Designing an antibody Fv against a DUF2171 domain

This site posed a problem of mixed chemistry: acidic side chains and an arginine lay among hydrophobic strand residues, next to glycine- and alanine-rich loops that offered little to grip except backbone. The target was a DUF2171 domain-containing protein from Gemmatimonadota. All structures and binding changes here came from a computational assessment of predicted interfaces, and none was measured.

Target sequence: MSHVFHPGHHALHGITVVLETHGAETFVGRFDSEDTEGVHMLDVGVHDGGAAVSKEEYIRRSAKFGIRADRKHLVVPKDAVARITPLGELGG

Starting Fv: VH: QVQLVESGGGLIQPGGSLRLSCAASGFTFSDYRMSWVRQAPGKGLEWVSVIYANGNTYYADSVKGRFTISRDNSKNTLYLQMNSLRAEDTAVYYCARLILSPNKDAYWGQGTLVTVSS VL: QSALTQPPSASGSPGQSVTISCTGTSSDVRYLFGVSWYQQHPGKAPKLMIYEASERASGVPDRFSGSKSGNTASLTVSGLQAEDEADYYCSSKNLITSQLVFGGGTKLTVL

Numbering is sequential along each chain. H: and L: mark the antibody's heavy and light chains, and unprefixed residues belong to the target. Each round was built on and compared with the best design so far, the incumbent.

In the starting model, H:Arg33 formed salt bridges with Glu25 and Asp48, L:Lys93 with Glu25, L:Glu52 with Arg71, and L:Arg30 with Asp79. L:Phe33 and L:Leu95 lay against Phe27, while CDR-H2 met the loop around Gly50.

Round 1. H:Ala53 to Leu, H:Pro102 to Trp and L:Ser98 to Leu were together predicted to be severely damaging. The original residues, in CDR-H2, CDR-H3 and CDR-L3, only grazed the Gly50 loop, Asp70 and the Gly23 loop, respectively. All three replacements were larger, so crowding was plausible, but the variant could not be placed reliably on the target and no single cause could be identified.

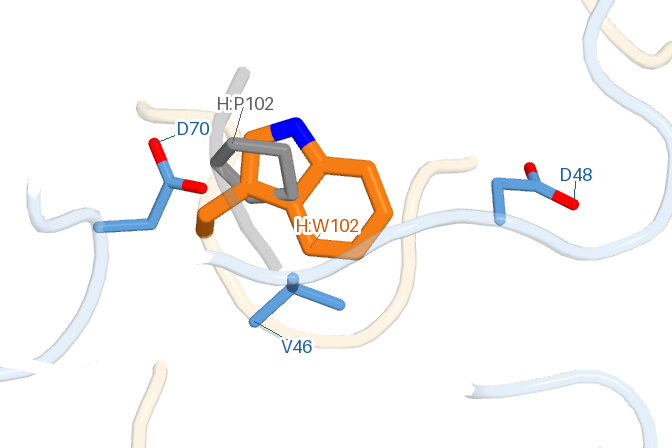
H:Pro102 to Trp near Val46, Asp48 and Asp70, with the variant overlaid on the earlier pose (old side chain gray, new orange, target residues blue). These views use one predicted model apiece and draw its polar contacts as dashes; the text counts only contacts that most of the models share.

Round 2. H:Tyr52 to Pro, H:Ala53 to Thr and, in CDR-L1, L:Phe33 to His were expected to hurt. Proline kept the tyrosine's contact with Gly50 but lost Ala24 and Asp48. Threonine hydrogen-bonded to the backbone of Gly50 and Ala52, and histidine retained the packing on Phe27, Arg71 and Leu74 while hydrogen-bonding to Arg71. The new bonds may not have repaid the lost packing, though the three effects could not be separated.

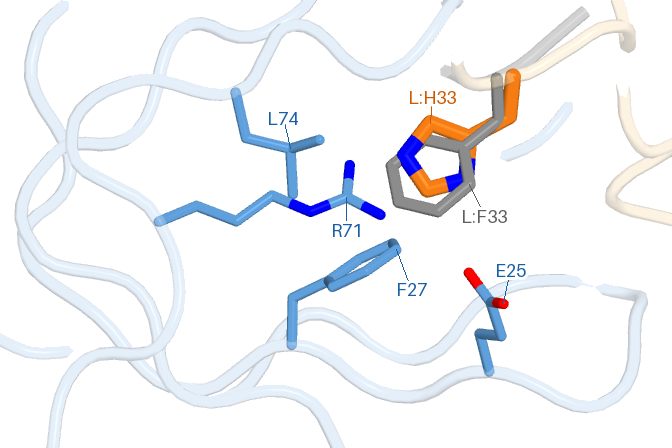
L:Phe33 to His with Glu25, Phe27, Arg71 and Leu74.

Round 3. H:Leu100 to Ser and L:Ile96 to Ala were predicted to be advantageous, and the pair entered the incumbent. Serine in CDR-H3 brushed Asp48 as leucine had, and alanine in CDR-L3 still rested on Ala80, so the extra hydrophobic bulk seemed dispensable. Elsewhere, H:Tyr58 reached Ala24 and L:Tyr31 reached Glu37. However, L:Arg30 and L:Tyr31 let go of Asp79, and the like-charged L:Asp28 approached it, so the contacts did not clearly explain the gain.

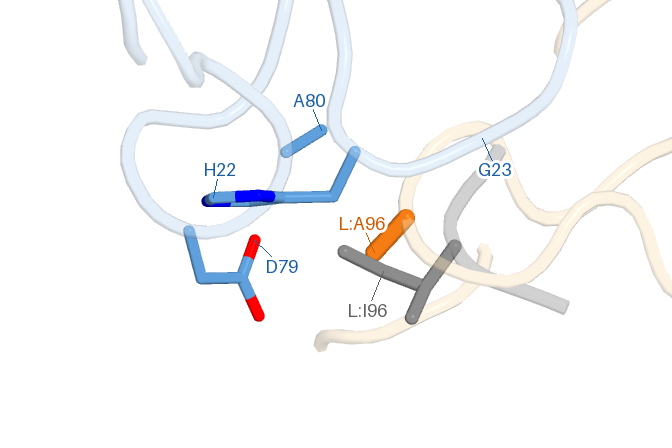
L:Ile96 to Ala with His22, Gly23, Asp79 and Ala80.

Round 4. For H:Tyr52 to Ser, H:Ala53 to Val and L:Gly34 to Leu, the predicted effect was strongly negative. The tyrosine had covered Ala24, Gly49 and Gly50, the alanine had skimmed those glycines, and L:Gly34 in CDR-L1 had just reached Arg71. No dependable binding arrangement emerged. Removing the ring or adding branched side chains in close quarters could each have contributed.

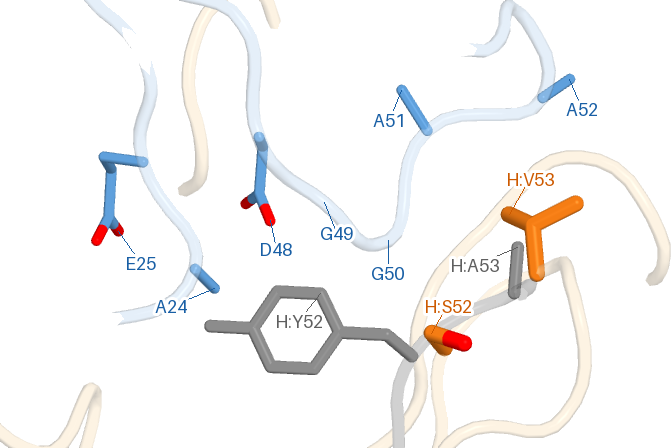
H:Tyr52 to Ser and H:Ala53 to Val with Ala24, Glu25 and the Asp48 to Ala52 segment.

Round 5. L:Lys93 to Tyr, alone, was expected to hurt badly. This CDR-L3 position still packed on Glu25, but a hydrogen bond replaced the salt bridge, and H:Tyr58 came away from Ala24. In this background, the neutral hydroxyl apparently did not compensate for losing a positive charge beside the carboxylate.

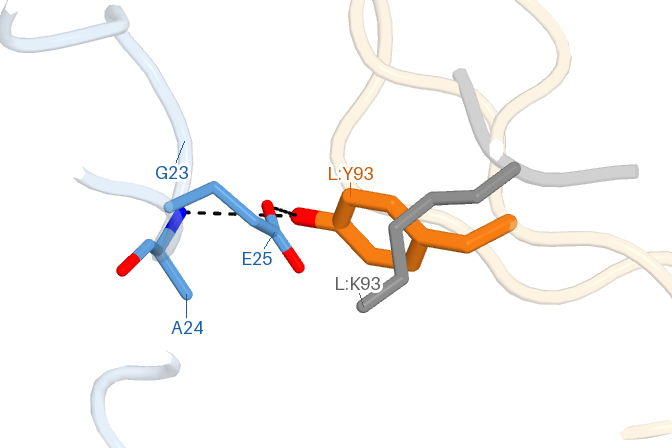
L:Lys93 to Tyr with Gly23, Ala24 and Glu25.

Round 6. H:Pro102 to Leu was predicted to be tolerated, with no clear change, so the incumbent stayed. Proline had made no consistent target contact, whereas leucine reached from CDR-H3 to Ala51. Touching a lone methyl group probably buried too little surface to matter.

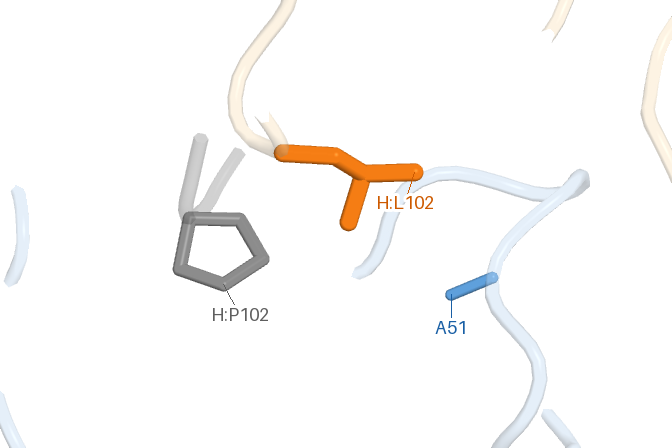
H:Pro102 to Leu beside Ala51.

Round 7. H:Ser101 to Met had an essentially neutral predicted effect and was not kept. Serine had sat against Val46, while the longer, flexible methionine found no stable partner. A hydrophobic side chain might have suited valine, but in this model the two did not engage.

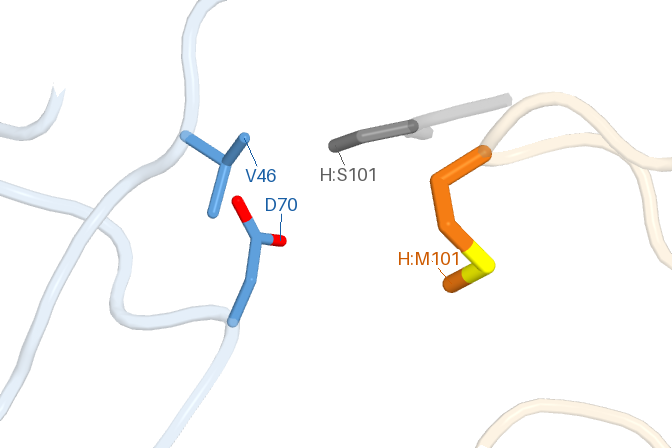
H:Ser101 to Met with Val46 and Asp70.

Round 8. H:Tyr52 to Phe, H:Tyr58 to Asn and L:Ser98 to Ala were predicted to be highly damaging. Phenylalanine lay on Asp48 and Gly50 and no longer touched Ala24. Asparagine lost the CDR-H2 tyrosine's contact with Ala24, and alanine lacked the hydroxyl that had bonded to its backbone. The pose shifted, adding backbone bonds to Gly50 but separating L:Phe33 from Arg71. Since every mutation loosened the hold on Ala24, that was a plausible shared cause.

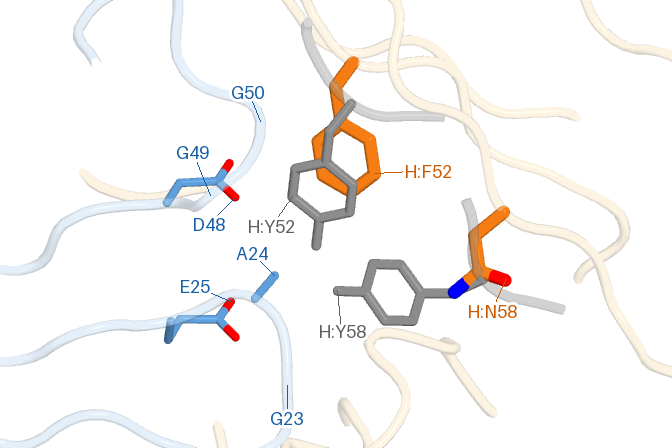
H:Tyr52 to Phe and H:Tyr58 to Asn with Gly23 to Glu25 and Asp48 to Gly50.

Round 9. A large negative effect was predicted for H:Arg33 to Glu, L:Leu95 to Val and L:Thr97 to Ser. Reversing the charge in CDR-H1 removed the salt bridges to Glu25 and Asp48, which would tend to repel a glutamate. In CDR-L3, valine touched Thr21 but gave up leucine's packing on Glu25 and Phe27 and its backbone bond to Gly23. Serine lost a marginal Gly23 contact. Either of the first two mutations could have been costly.

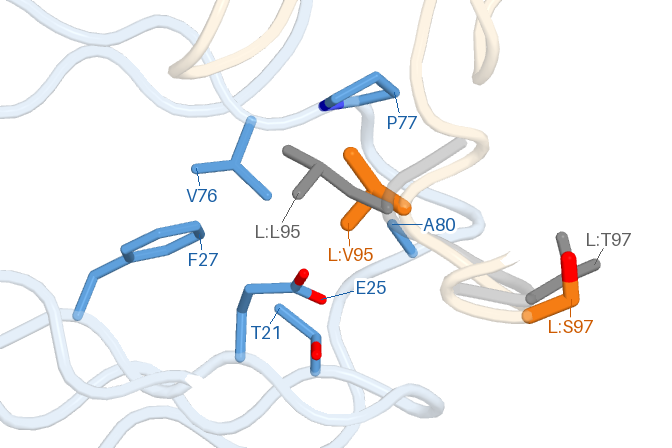
L:Leu95 to Val and L:Thr97 to Ser with Thr21, Glu25, Phe27, Val76, Pro77 and Ala80.

Round 10. L:Tyr31 to Leu was expected neither to help nor to hurt, and the tyrosine remained. Leucine preserved this CDR-L1 position's packing on Glu37 and Val75 and added Pro77. An aliphatic side chain seemed to cover this partly nonpolar patch about as well as the ring.

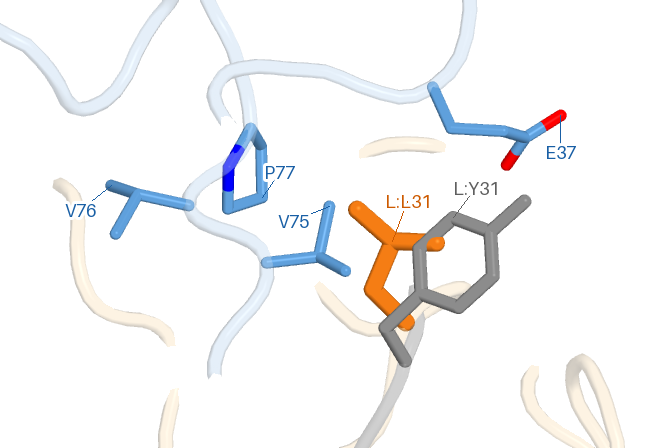
L:Tyr31 to Leu with Glu37, Val75, Val76 and Pro77.

Round 11. H:Ala53 to Val with L:Ser98 to Trp was predicted to be very damaging. Alanine had sat just off Gly49 and Gly50, and serine had hydrogen-bonded to the Ala24 backbone. The variant yielded no trustworthy pose. An indole might not fit where a small hydroxyl met the main chain, although the valine also appeared in round 4 and could not be cleared.

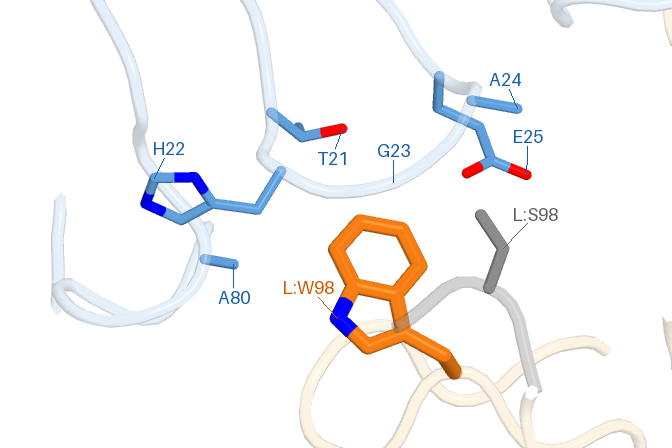
L:Ser98 to Trp with the Thr21 to Glu25 segment and Ala80.

Round 12. H:Tyr52 to Leu was expected to help, and it became part of the incumbent. Leucine kept the Ala24 contact and withdrew from Gly49 and Gly50. H:Arg33 now lay against Gly50 and hydrogen-bonded to the Asp48 backbone, while H:Asp31 packed on Ala52. The smaller side chain may have let CDR-H1 settle onto that loop without giving up Ala24, which proline and phenylalanine had both lost.

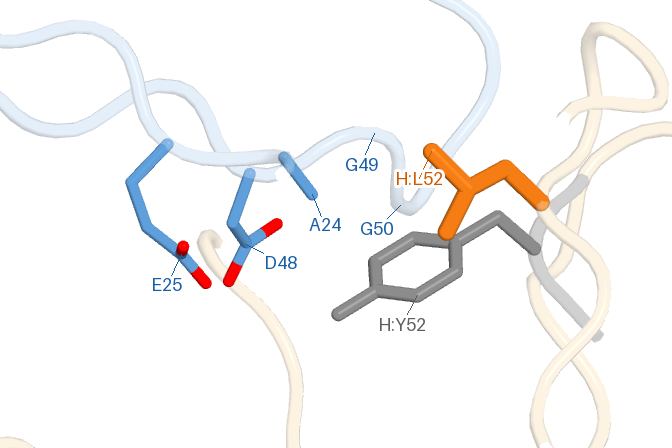
H:Tyr52 to Leu with Ala24, Glu25, Asp48, Gly49 and Gly50.

Round 13. H:Ala53 to Gln was predicted to be tolerated, but offered no gain and was dropped. Alanine had only skirted Gly49 and Ala51, whereas glutamine packed on Gly50. H:Asn54 bonded to the Gly49 backbone and H:Ser100 to Asp48, while the CDR-H1 contacts gained in round 12 disappeared. It looked like an even trade, and showed that this position could accept a longer side chain.

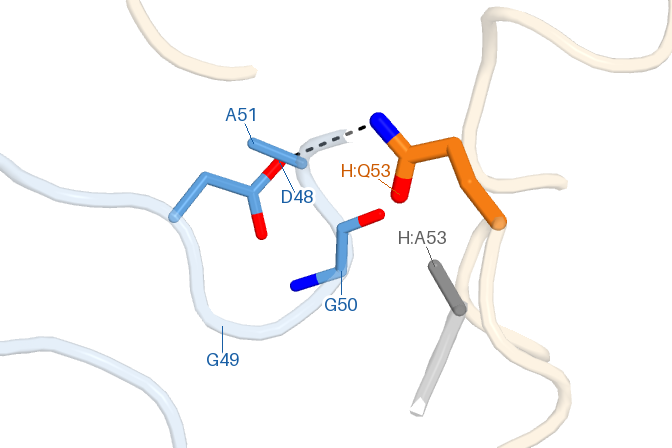
H:Ala53 to Gln with Asp48, Gly49, Gly50 and Ala51.

Round 14. The predicted effect of H:Asp31 to Asn plus L:Leu95 to Tyr was sharply negative. Asparagine lost the aspartate's backbone bond to Ala51 and its packing on Ala52. Tyrosine lay on Glu25 and Phe27 like leucine and made a backbone bond to Gly23, but L:Tyr31 lost a hydrogen bond to Glu37. These modest changes did not readily account for so large a drop.

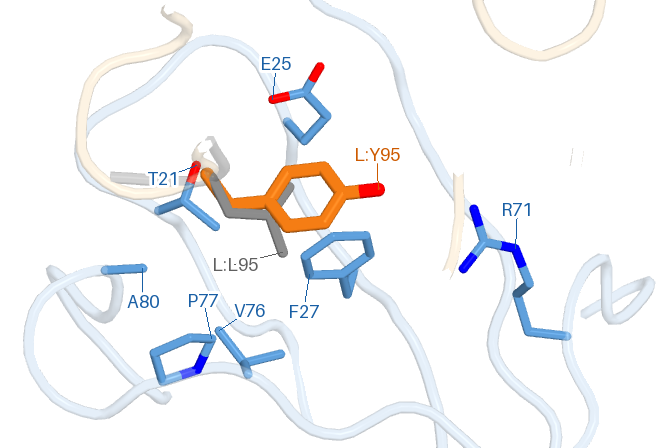
L:Leu95 to Tyr with Thr21, Glu25, Phe27, Arg71, Val76, Pro77 and Ala80.

Round 15. H:Tyr58 to His and L:Tyr31 to Leu were expected to hurt considerably. Histidine lost the tyrosine's packing on Gly23 and Ala24, H:Leu52 also left Ala24, and H:Arg33 lost its hold on Gly50 and the Asp48 backbone. The light-chain leucine again added Pro77. Its neutrality in round 10 cast suspicion on the histidine, but this time it also removed a hydrogen bond to Glu37.

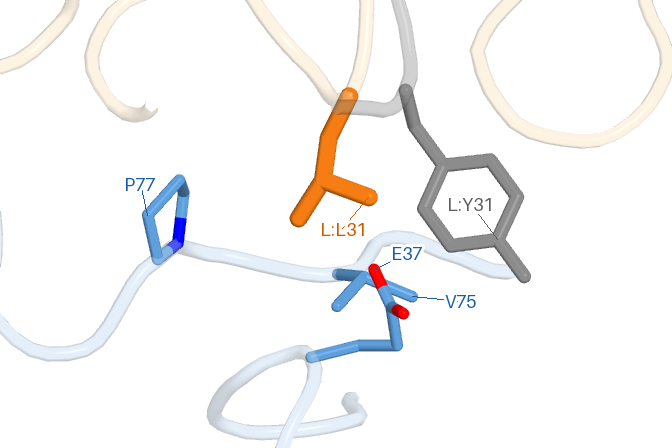
L:Tyr31 to Leu with Glu37, Val75 and Pro77.

Round 16. H:Arg33 to Lys was predicted to be tolerated, leaving the incumbent in place. Both side chains packed on Gly50, and lysine made a salt bridge with Asp48 where arginine had bonded to its backbone. Set beside the glutamate of round 9, this suggested that positive charge mattered more than the guanidinium group itself.

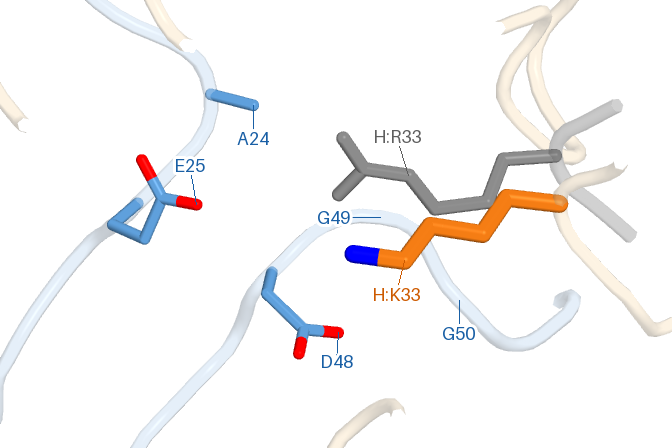
H:Arg33 to Lys with Ala24, Glu25, Asp48, Gly49 and Gly50.

Round 17. H:Ser101 to Met, H:Pro102 to Leu and L:Lys93 to Tyr were jointly predicted to be advantageous and were kept. The pose shifted. Methionine exchanged serine's hydrogen bonds with Val46 and Asp48 for packing on Phe27, Val46 and Arg71. Leucine lay across Val46, Asp48 and Asp70, where proline had only grazed Ala51. Tyrosine again replaced the Glu25 salt bridge with a hydrogen bond. Singly, these mutations had been neutral or strongly damaging, so the new packing may have depended on their combination, on the since-added H:Leu52, or on both.

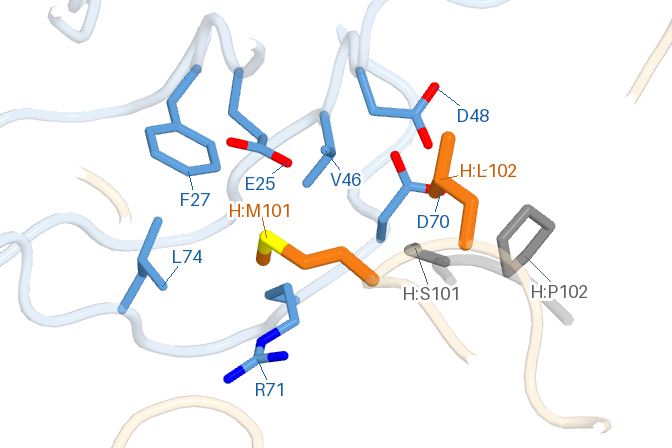
H:Ser101 to Met and H:Pro102 to Leu with Phe27, Val46, Asp48, Asp70 and Arg71, the old binder overlaid on the new pose.

The round 17 design was the best overall, with a confidently modelled interface and far better predicted binding than the start. It carried H:Leu52, H:Ser100, H:Met101, H:Leu102, L:Tyr93 and L:Ala96.

Final Fv: VH: QVQLVESGGGLIQPGGSLRLSCAASGFTFSDYRMSWVRQAPGKGLEWVSVILANGNTYYADSVKGRFTISRDNSKNTLYLQMNSLRAEDTAVYYCARLISMLNKDAYWGQGTLVTVSS VL: QSALTQPPSASGSPGQSVTISCTGTSSDVRYLFGVSWYQQHPGKAPKLMIYEASERASGVPDRFSGSKSGNTASLTVSGLQAEDEADYYCSSYNLATSQLVFGGGTKLTVL

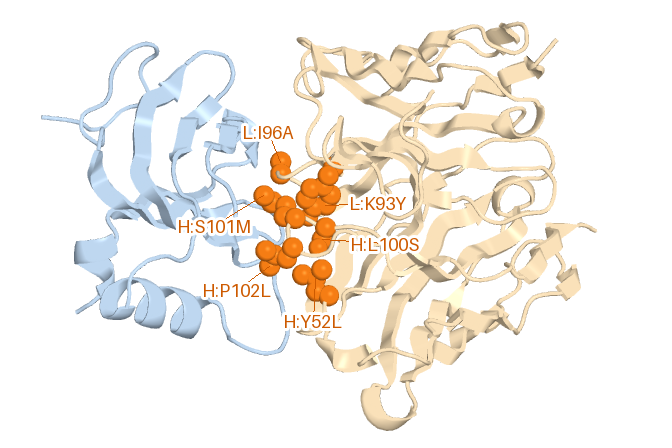
The final complex, with the target pale blue, the binder pale orange and side chains that differ from the start as orange spheres.

Taken together, the predictions favored a positive side chain at H:33 facing Glu25 and Asp48, and hydrophobic cover over Phe27, Val46 and Leu74 from H:Met101, H:Leu102, L:Leu95 and L:Phe33. L:Glu52 paired with Arg71 in both the starting and final models, though it was never varied. At the small-residue loops, the preferred designs had H:Tyr58 on Ala24, the L:Ser98 hydroxyl on that residue's backbone, and leucine in place of tyrosine at H:52. Serine at H:100 and alanine at L:96 were favored as a pair.

The predictions argued against combinations that put an acid at H:33, bulk at L:98 or valine at H:53, or that replaced H:Tyr58 or L:Leu95, although none of those changes was tested alone. They also argued against removing the L:93 charge by itself: tyrosine there was favored only in the later design with the hydrophobic CDR-H3 pair.